Substitutions in a minibinder against the NrdR ATP-cone domain

The target was the ATP-cone domain of the transcriptional repressor NrdR from Xylella fastidiosa.

Target sequence: PVIIKKDGGREAFDGRKLRTSFDRALQKRPVAEECIEMALRAVIHRLRMAGEREVPSIVVGEYVMAELRKLDHVGYVRFASVYRSFQDVAD

Starting binder sequence: MYEKLVEVIRRLSKYLSEEEIEDAMFDYFDKNFDEFLKEVVEYFRENGELINIEEALEKLVEIAREKFYELLEKRLEEIEKNN

Computed backbone of the complex, before any changes:
Amino acid sequence: PVIIKKDGGREAFDGRKLRTSFDRALQKRPVAEECIEMALRAVIHRLRMAGEREVPSIVVGEYVMAELRKLDHVGYVRFASVYRSFQDVAD
Amino acid sequence: MYEKLVEVIRRLSKYLSEEEIEDAMFDYFDKNFDEFLKEVVEYFRENGELINIEEALEKLVEIAREKFYELLEKRLEEIEKNN
């Protein structure tokens, strides 16, 4: 799918960027590689099941946060605090 | 409050990449997380509430964003002073 950024820009979905988001959020956290891979697949699967050709980046970010909440609460807070700092531009 | 954080980020983007700004915020979070936890615990203690994990996580996010504003504003002032 194509990711629609907050400013209206368009970007092809890149699983490597998604993985980097998890890695940055979970840096030094005791989360198994297998668990991270499962969470990544869950986000990808959810995007595919939605069936949309274009997906707002905010939706992808929310899927990532939902998975992080299951994996590690500290990682969740870390990602959410940074991510939402960029999202509030939309008002 | 959060409008001010957005504005500081926008101004910093003239000097720093988005990745550089994100890295600074992550580094600050890592170095100061224990202090954020202390503030959350004190908040719930003063209000006499049992700590609810959901409320605690959201309060942590709120506190972190307030501290990010302070960090980034000082960074912007330093950059503009030297330029």

All structures and effects on binding were computed predictions, untested by experiment.

The binder variant V6A+F26Y ranked higher than the starting design and became the current lead. In helix 1, the smaller A6 still lay against target D88 and V89. In helix 2, Y26 kept the phenylalanine's contacts with target R24, R78 and V82. A hydroxyl-bearing ring may suit a site flanked by arginines, but neither substitution was tested alone.

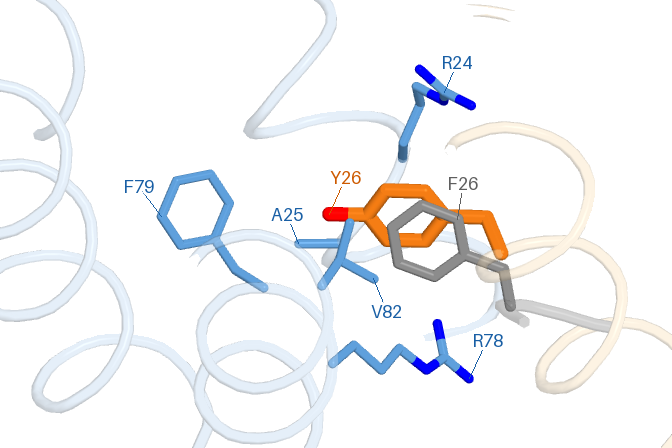
F26Y beside target R24, R78 and V82, with the old side chain in gray, the new one in orange and target residues in blue. Only one of the repeated predictions is pictured each time, with dashes for its possible hydrogen bonds; the text follows the consensus of the predictions, so the two can differ.

F33E+F68Y ranked about level with the current lead and was not kept. In helix 3, Y68 preserved the contacts with target S81 and V82 and added a hydrogen bond to S81. In helix 2, F33 had rested against target R29, which E33 hardly reached. The new bond and the lost packing may have offset each other, or both may have mattered little.

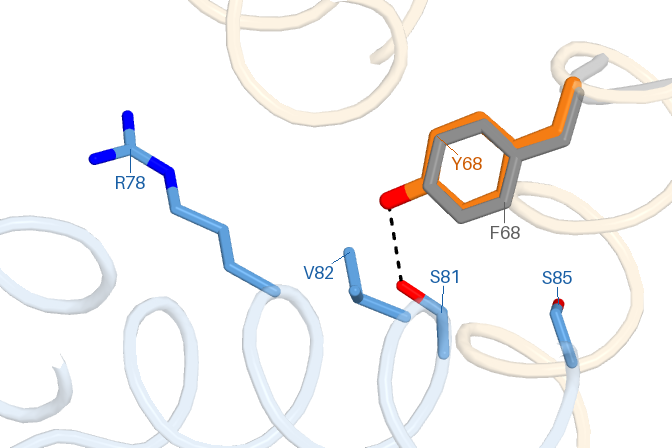
F68Y with target R78, S81, V82 and S85.

I9L+F68L left the ranking essentially unchanged and was set aside. Binder L9 met target S85, F86 and V89 as isoleucine had, and L68 still reached target S81 and V82. Both sites appeared to tolerate a different hydrophobic side chain, although binder A6 lost contact with target D88 and V89.

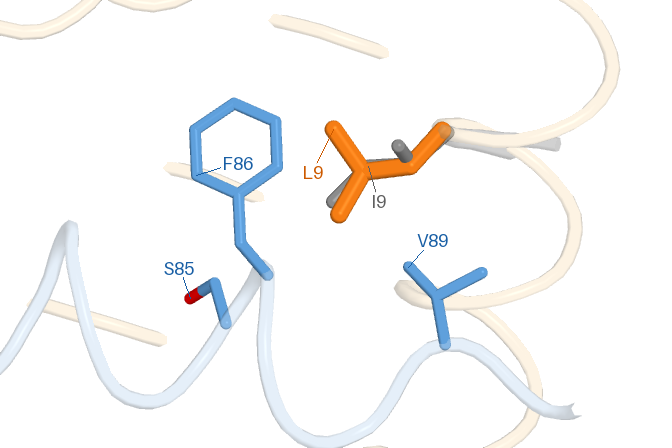
I9L with target S85, F86 and V89.

F29Q+R65Y ranked lower and was discarded. Binder Q29 stayed against target R78 and gained a hydrogen bond to S81. In helix 3, Y65 retained the arginine's packing with target S81 and R84, but not its hydrogen bond to S85 or salt bridge with D88. A polar amide in place of the hydrophobic F29, or a rigid ring at position 65, could have been responsible.

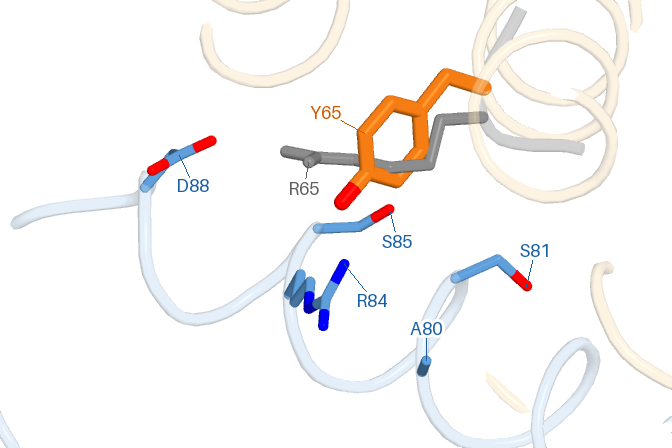
R65Y with target S81, R84, S85 and D88.

With Y26F+R65T, the design ranked lower, and the current lead stood. The restored F26 touched the same target residues as tyrosine, whereas the short T65 only grazed target S81 and S85 and no longer reached R84 or D88. Lost reach at position 65 was a plausible cause, though removing the hydroxyl at position 26 may have contributed.

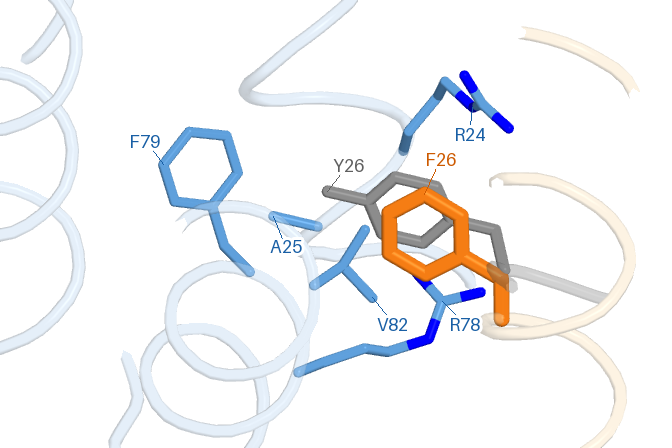
Y26F with target R24, R78 and V82.

Y26W+L37M ranked on a par with the current lead and was not adopted. The larger W26 added target A25 and F79 to the tyrosine's contacts, and binder M37 settled against target V74, which leucine had only brushed. Meanwhile, binder I9 lost contact with target F86, and binder R10 with target V89. Broader coverage by helix 2 thus brought no net predicted benefit.

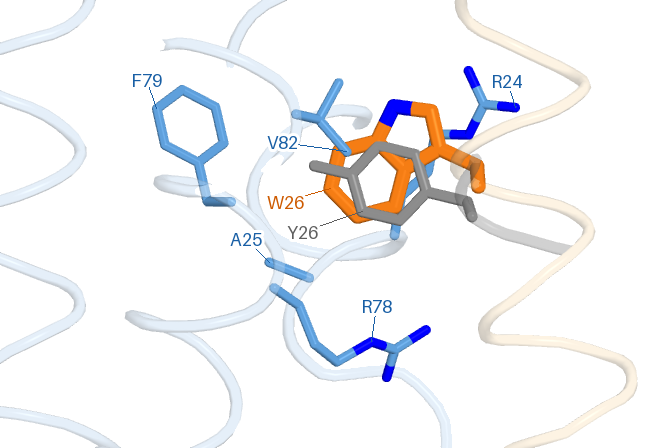
Y26W with target R24, A25, R78, F79 and V82.

The single substitution R65M ranked slightly higher and was carried forward. Methionine kept the packing against target S81 and R84 while giving up the hydrogen bond to S85 and the salt bridge with D88. Those polar contacts were evidently dispensable, perhaps because they scarcely repaid the cost of stripping water from arginine. Together with the tyrosine and threonine variants, this suggested a preference for a long, flexible side chain.

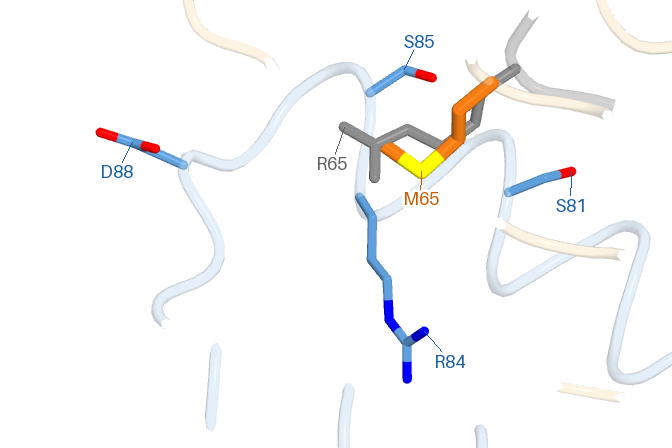
R65M with target S81, R84, S85 and D88.

L60F+F68Y made no appreciable difference to the ranking and was not retained. In helix 3, F60 contacted target V77 just as leucine had, so the extra bulk found no new partner. Binder Y68 again formed a hydrogen bond to target S81, and again the design did not advance.

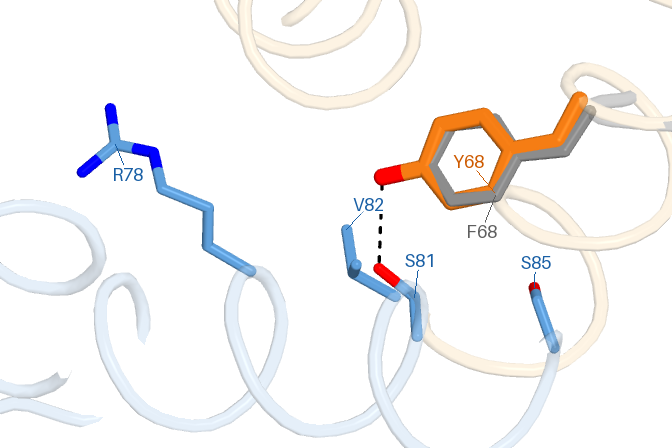
F68Y with target R78, S81, V82 and S85.

L5M+F36M+V61I+F68Y ranked slightly higher, and all four substitutions entered the current lead. In helix 3, I61 kept the valine's contacts with target V77, A80, S81 and R84 and extended to Y76. Binder M5 remained against target S85, and Y68 bonded to target S81, while binder position 36 had no consistent contact before or after. Fuller packing by isoleucine was a reasonable explanation, but its contribution was not isolated.

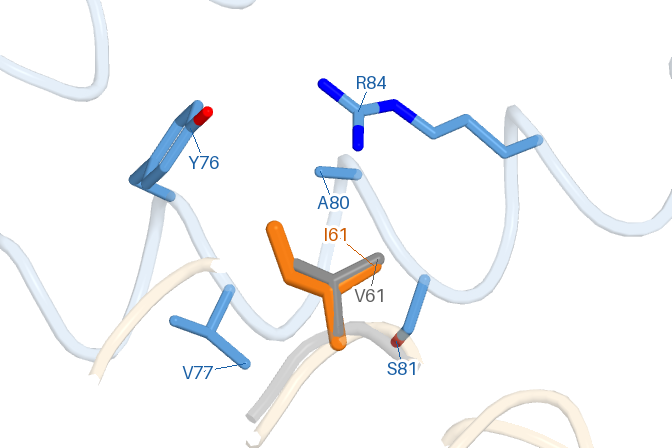
V61I with target Y76, V77, A80, S81 and R84.

M5Q+E22L ranked about the same as the current lead, which stayed in place. Binder Q5 preserved the contact with target S85. In helix 2, L22 still touched target F86 but lost the glutamate's contact with V82 and salbridge with R24, and binder D23 lost its own bridge to that arginine. These charge pairs seemed to contribute little, unless new contacts from helix 1 compensated.

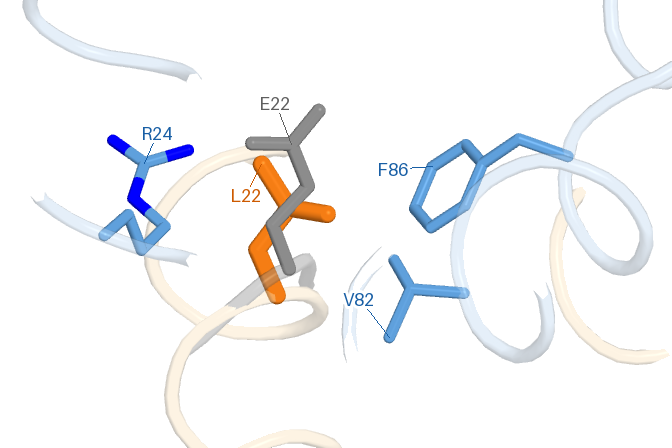
E22L with target R24, V82 and F86.

The ranking held steady with L71A, which was not kept. Neither leucine nor alanine at this helix 3 position made a lasting contact with the target. The result fitted a site outside the interface, although some contacts shifted elsewhere.

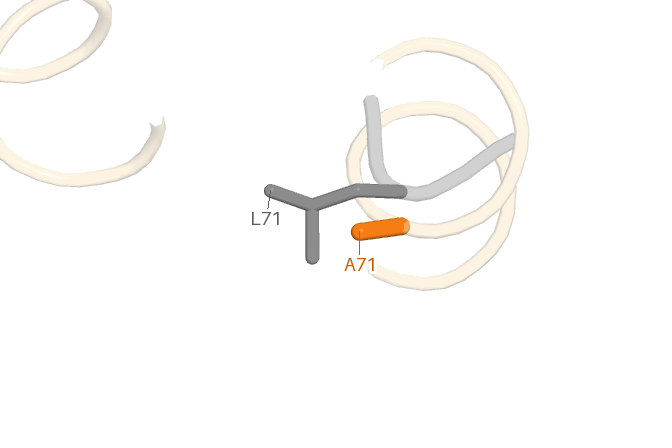
L71A, with no target residue near enough to be drawn.

Y26W+D30E ranked roughly even with the current lead and was set aside. Tryptophan again spread onto target A25 and F79, this time with a backbone hydrogen bond to R78. The longer binder E30 kept the aspartate's salt bridge with target R78 and added one with K28. However, binder E22 lost its bridge to target R24, and binder M5 parted from target S85, possibly cancelling any gain.

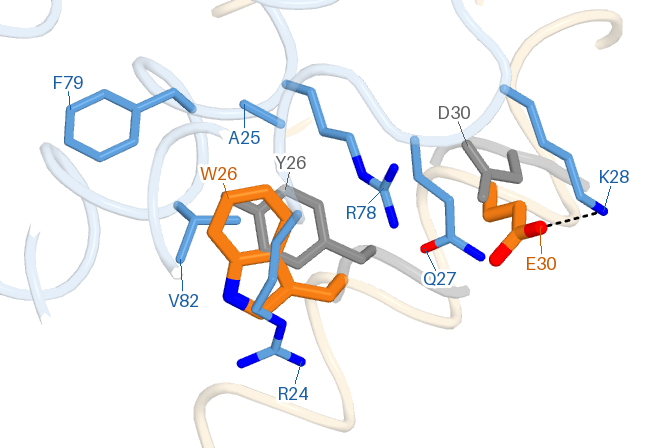
Y26W+D30E with target R24, A25, K28, R78, F79 and V82.

E18R+F33E ranked higher and became the current lead. In helix 2, R18 lay against target F86 as glutamate had, while E33 largely gave up the phenylalanine's contact, in this model with target V74. Elsewhere, binder D30 gained a salt bridge with target K28, and binder A6 and I9 reached target D88 and V89, respectively. Arginine can interact favorably with an aromatic ring, and F33E had earlier appeared in a neutral variant, but the contacts did not establish which substitution helped.

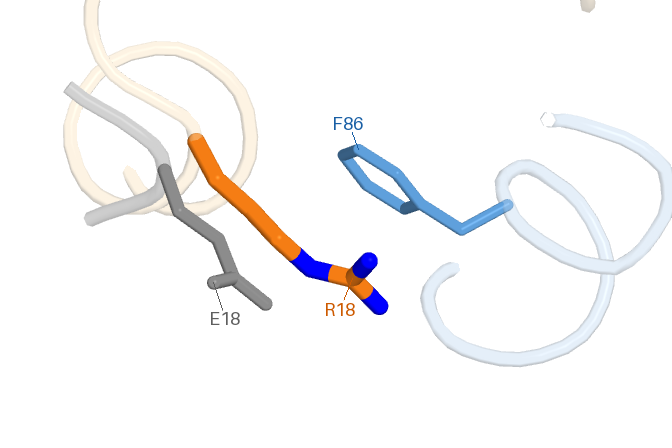
E18R with target F86.

E54D+A56Y produced no clear change in rank and was not adopted. In helix 3, the shorter D54 maintained the salt bridge with target R69, suggesting that either acidic side chain could serve. Binder position 56 made no stable target contact as alanine or tyrosine.

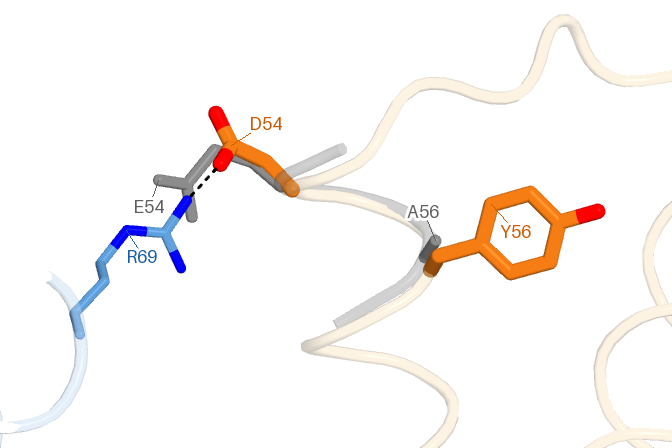
E54D+A56Y with target R69.

D23N+E54D ranked alongside the current lead and did not replace it. The neutral binder N23 exchanged a salt bridge with target R24 for a hydrogen bond, and binder D54 again paired with target R69. Helix 1 both gained and lost contacts near the target's C-terminal end. A negative charge at position 23 appeared unnecessary.

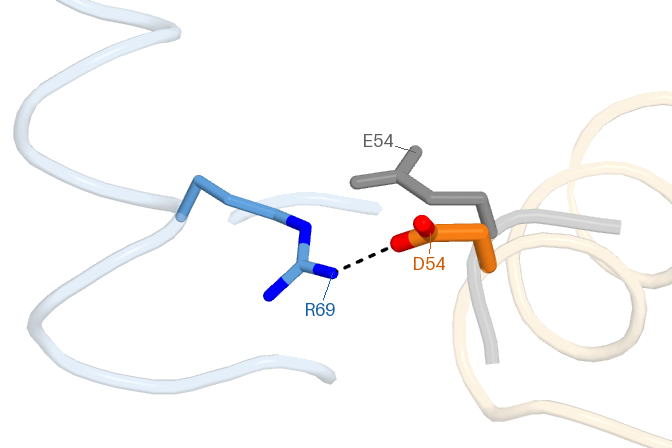
E54D with target R69.

Y2G+S13L ranked slightly higher, and both helix 1 substitutions were kept. Binder Y2 had only skimmed target R84 and D88, and G2 stayed marginally in touch with D88. L13 came just within reach of target V89, where serine had made no regular contact. Binder R10 gained a hydrogen bond to the backbone of target D88, and binder E58 regained one to target Y76. The faint contacts of the substituted residues did not explain the gain, which may have been indirect.

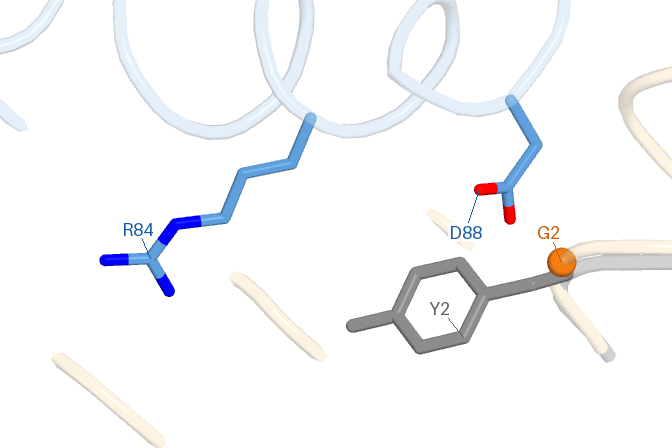
Y2G with target R84 and D88.

For E19Y+Y68T the rank was about the same, so the current lead was retained. Binder Y19 kept a backbone hydrogen bond with target R24 and added packing against it. T68 lost the tyrosine's contacts with target S81 and V82, including the hydrogen bond, but binder F29 now touched both residues. That shift, or the added packing by Y19, may have made up for the missing ring.

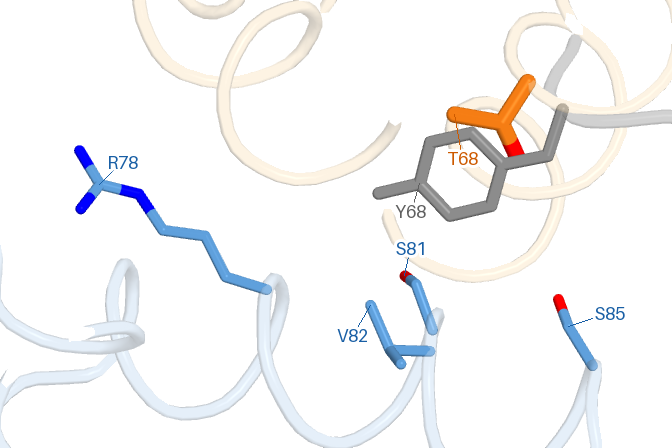
Y68T with target R78, S81, V82 and S85.

The best design overall carried Y2G+L5M+V6A+S13L+E18R+F26Y+F33E+F36M+V61I+R65M+F68Y. It ranked far higher than the starting design, and its interface was predicted with confidence.

Final binder sequence: MGEKMAEVIRRLLKYLSREEIEDAMYDYFDKNEDEMLKEVVEYFRENGELINIEEALEKLIEIAMEKYYELLEKRLEEIEKNN

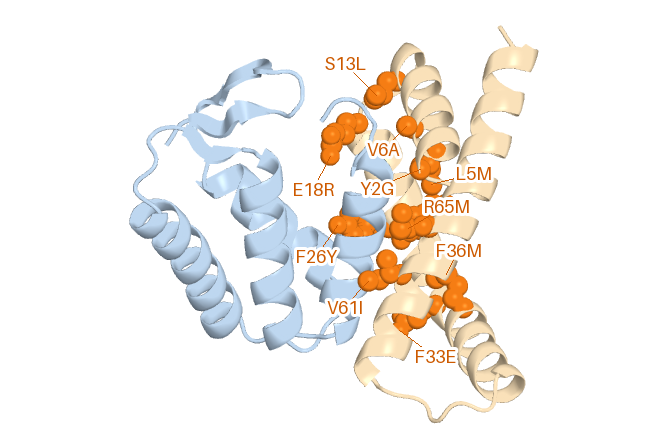
The final complex, with the target in pale blue, the binder in pale orange and side chains that differ from the start as orange spheres.

Taken together, the predictions favored a binder that covered the target helix from H73 to F86 with mostly hydrophobic side chains. On binder helix 3, this meant aliphatic L57, L60 and I61 around target V77, and a long, flexible residue at position 65 against target S81 and R84. Methionine there gave the only improvement, a slight one, traced to a single substitution. On helix 2, it meant aromatic Y26 and F29 beside target R78, with R18, I21 and M25 against target F86. On helix 1, small A6 and hydrophobic I9 met the target loop at V89.

Around this core, acidic binder residues 22, 23, 30, 54 and 58 paired with target R24, K28, R69 and R84, although variants lacking the charge at 22 or 23 held their rank. Binder position 68 accepted several kinds of side chain. The predictions disfavored tyrosine at 65 combined with a polar residue at 29, and a short residue at 65 combined with phenylalanine at 26. Variants with larger rings at 26 or 60 showed no advantage, and extra hydrogen bonds or salt bridges did not reliably improve predicted binding.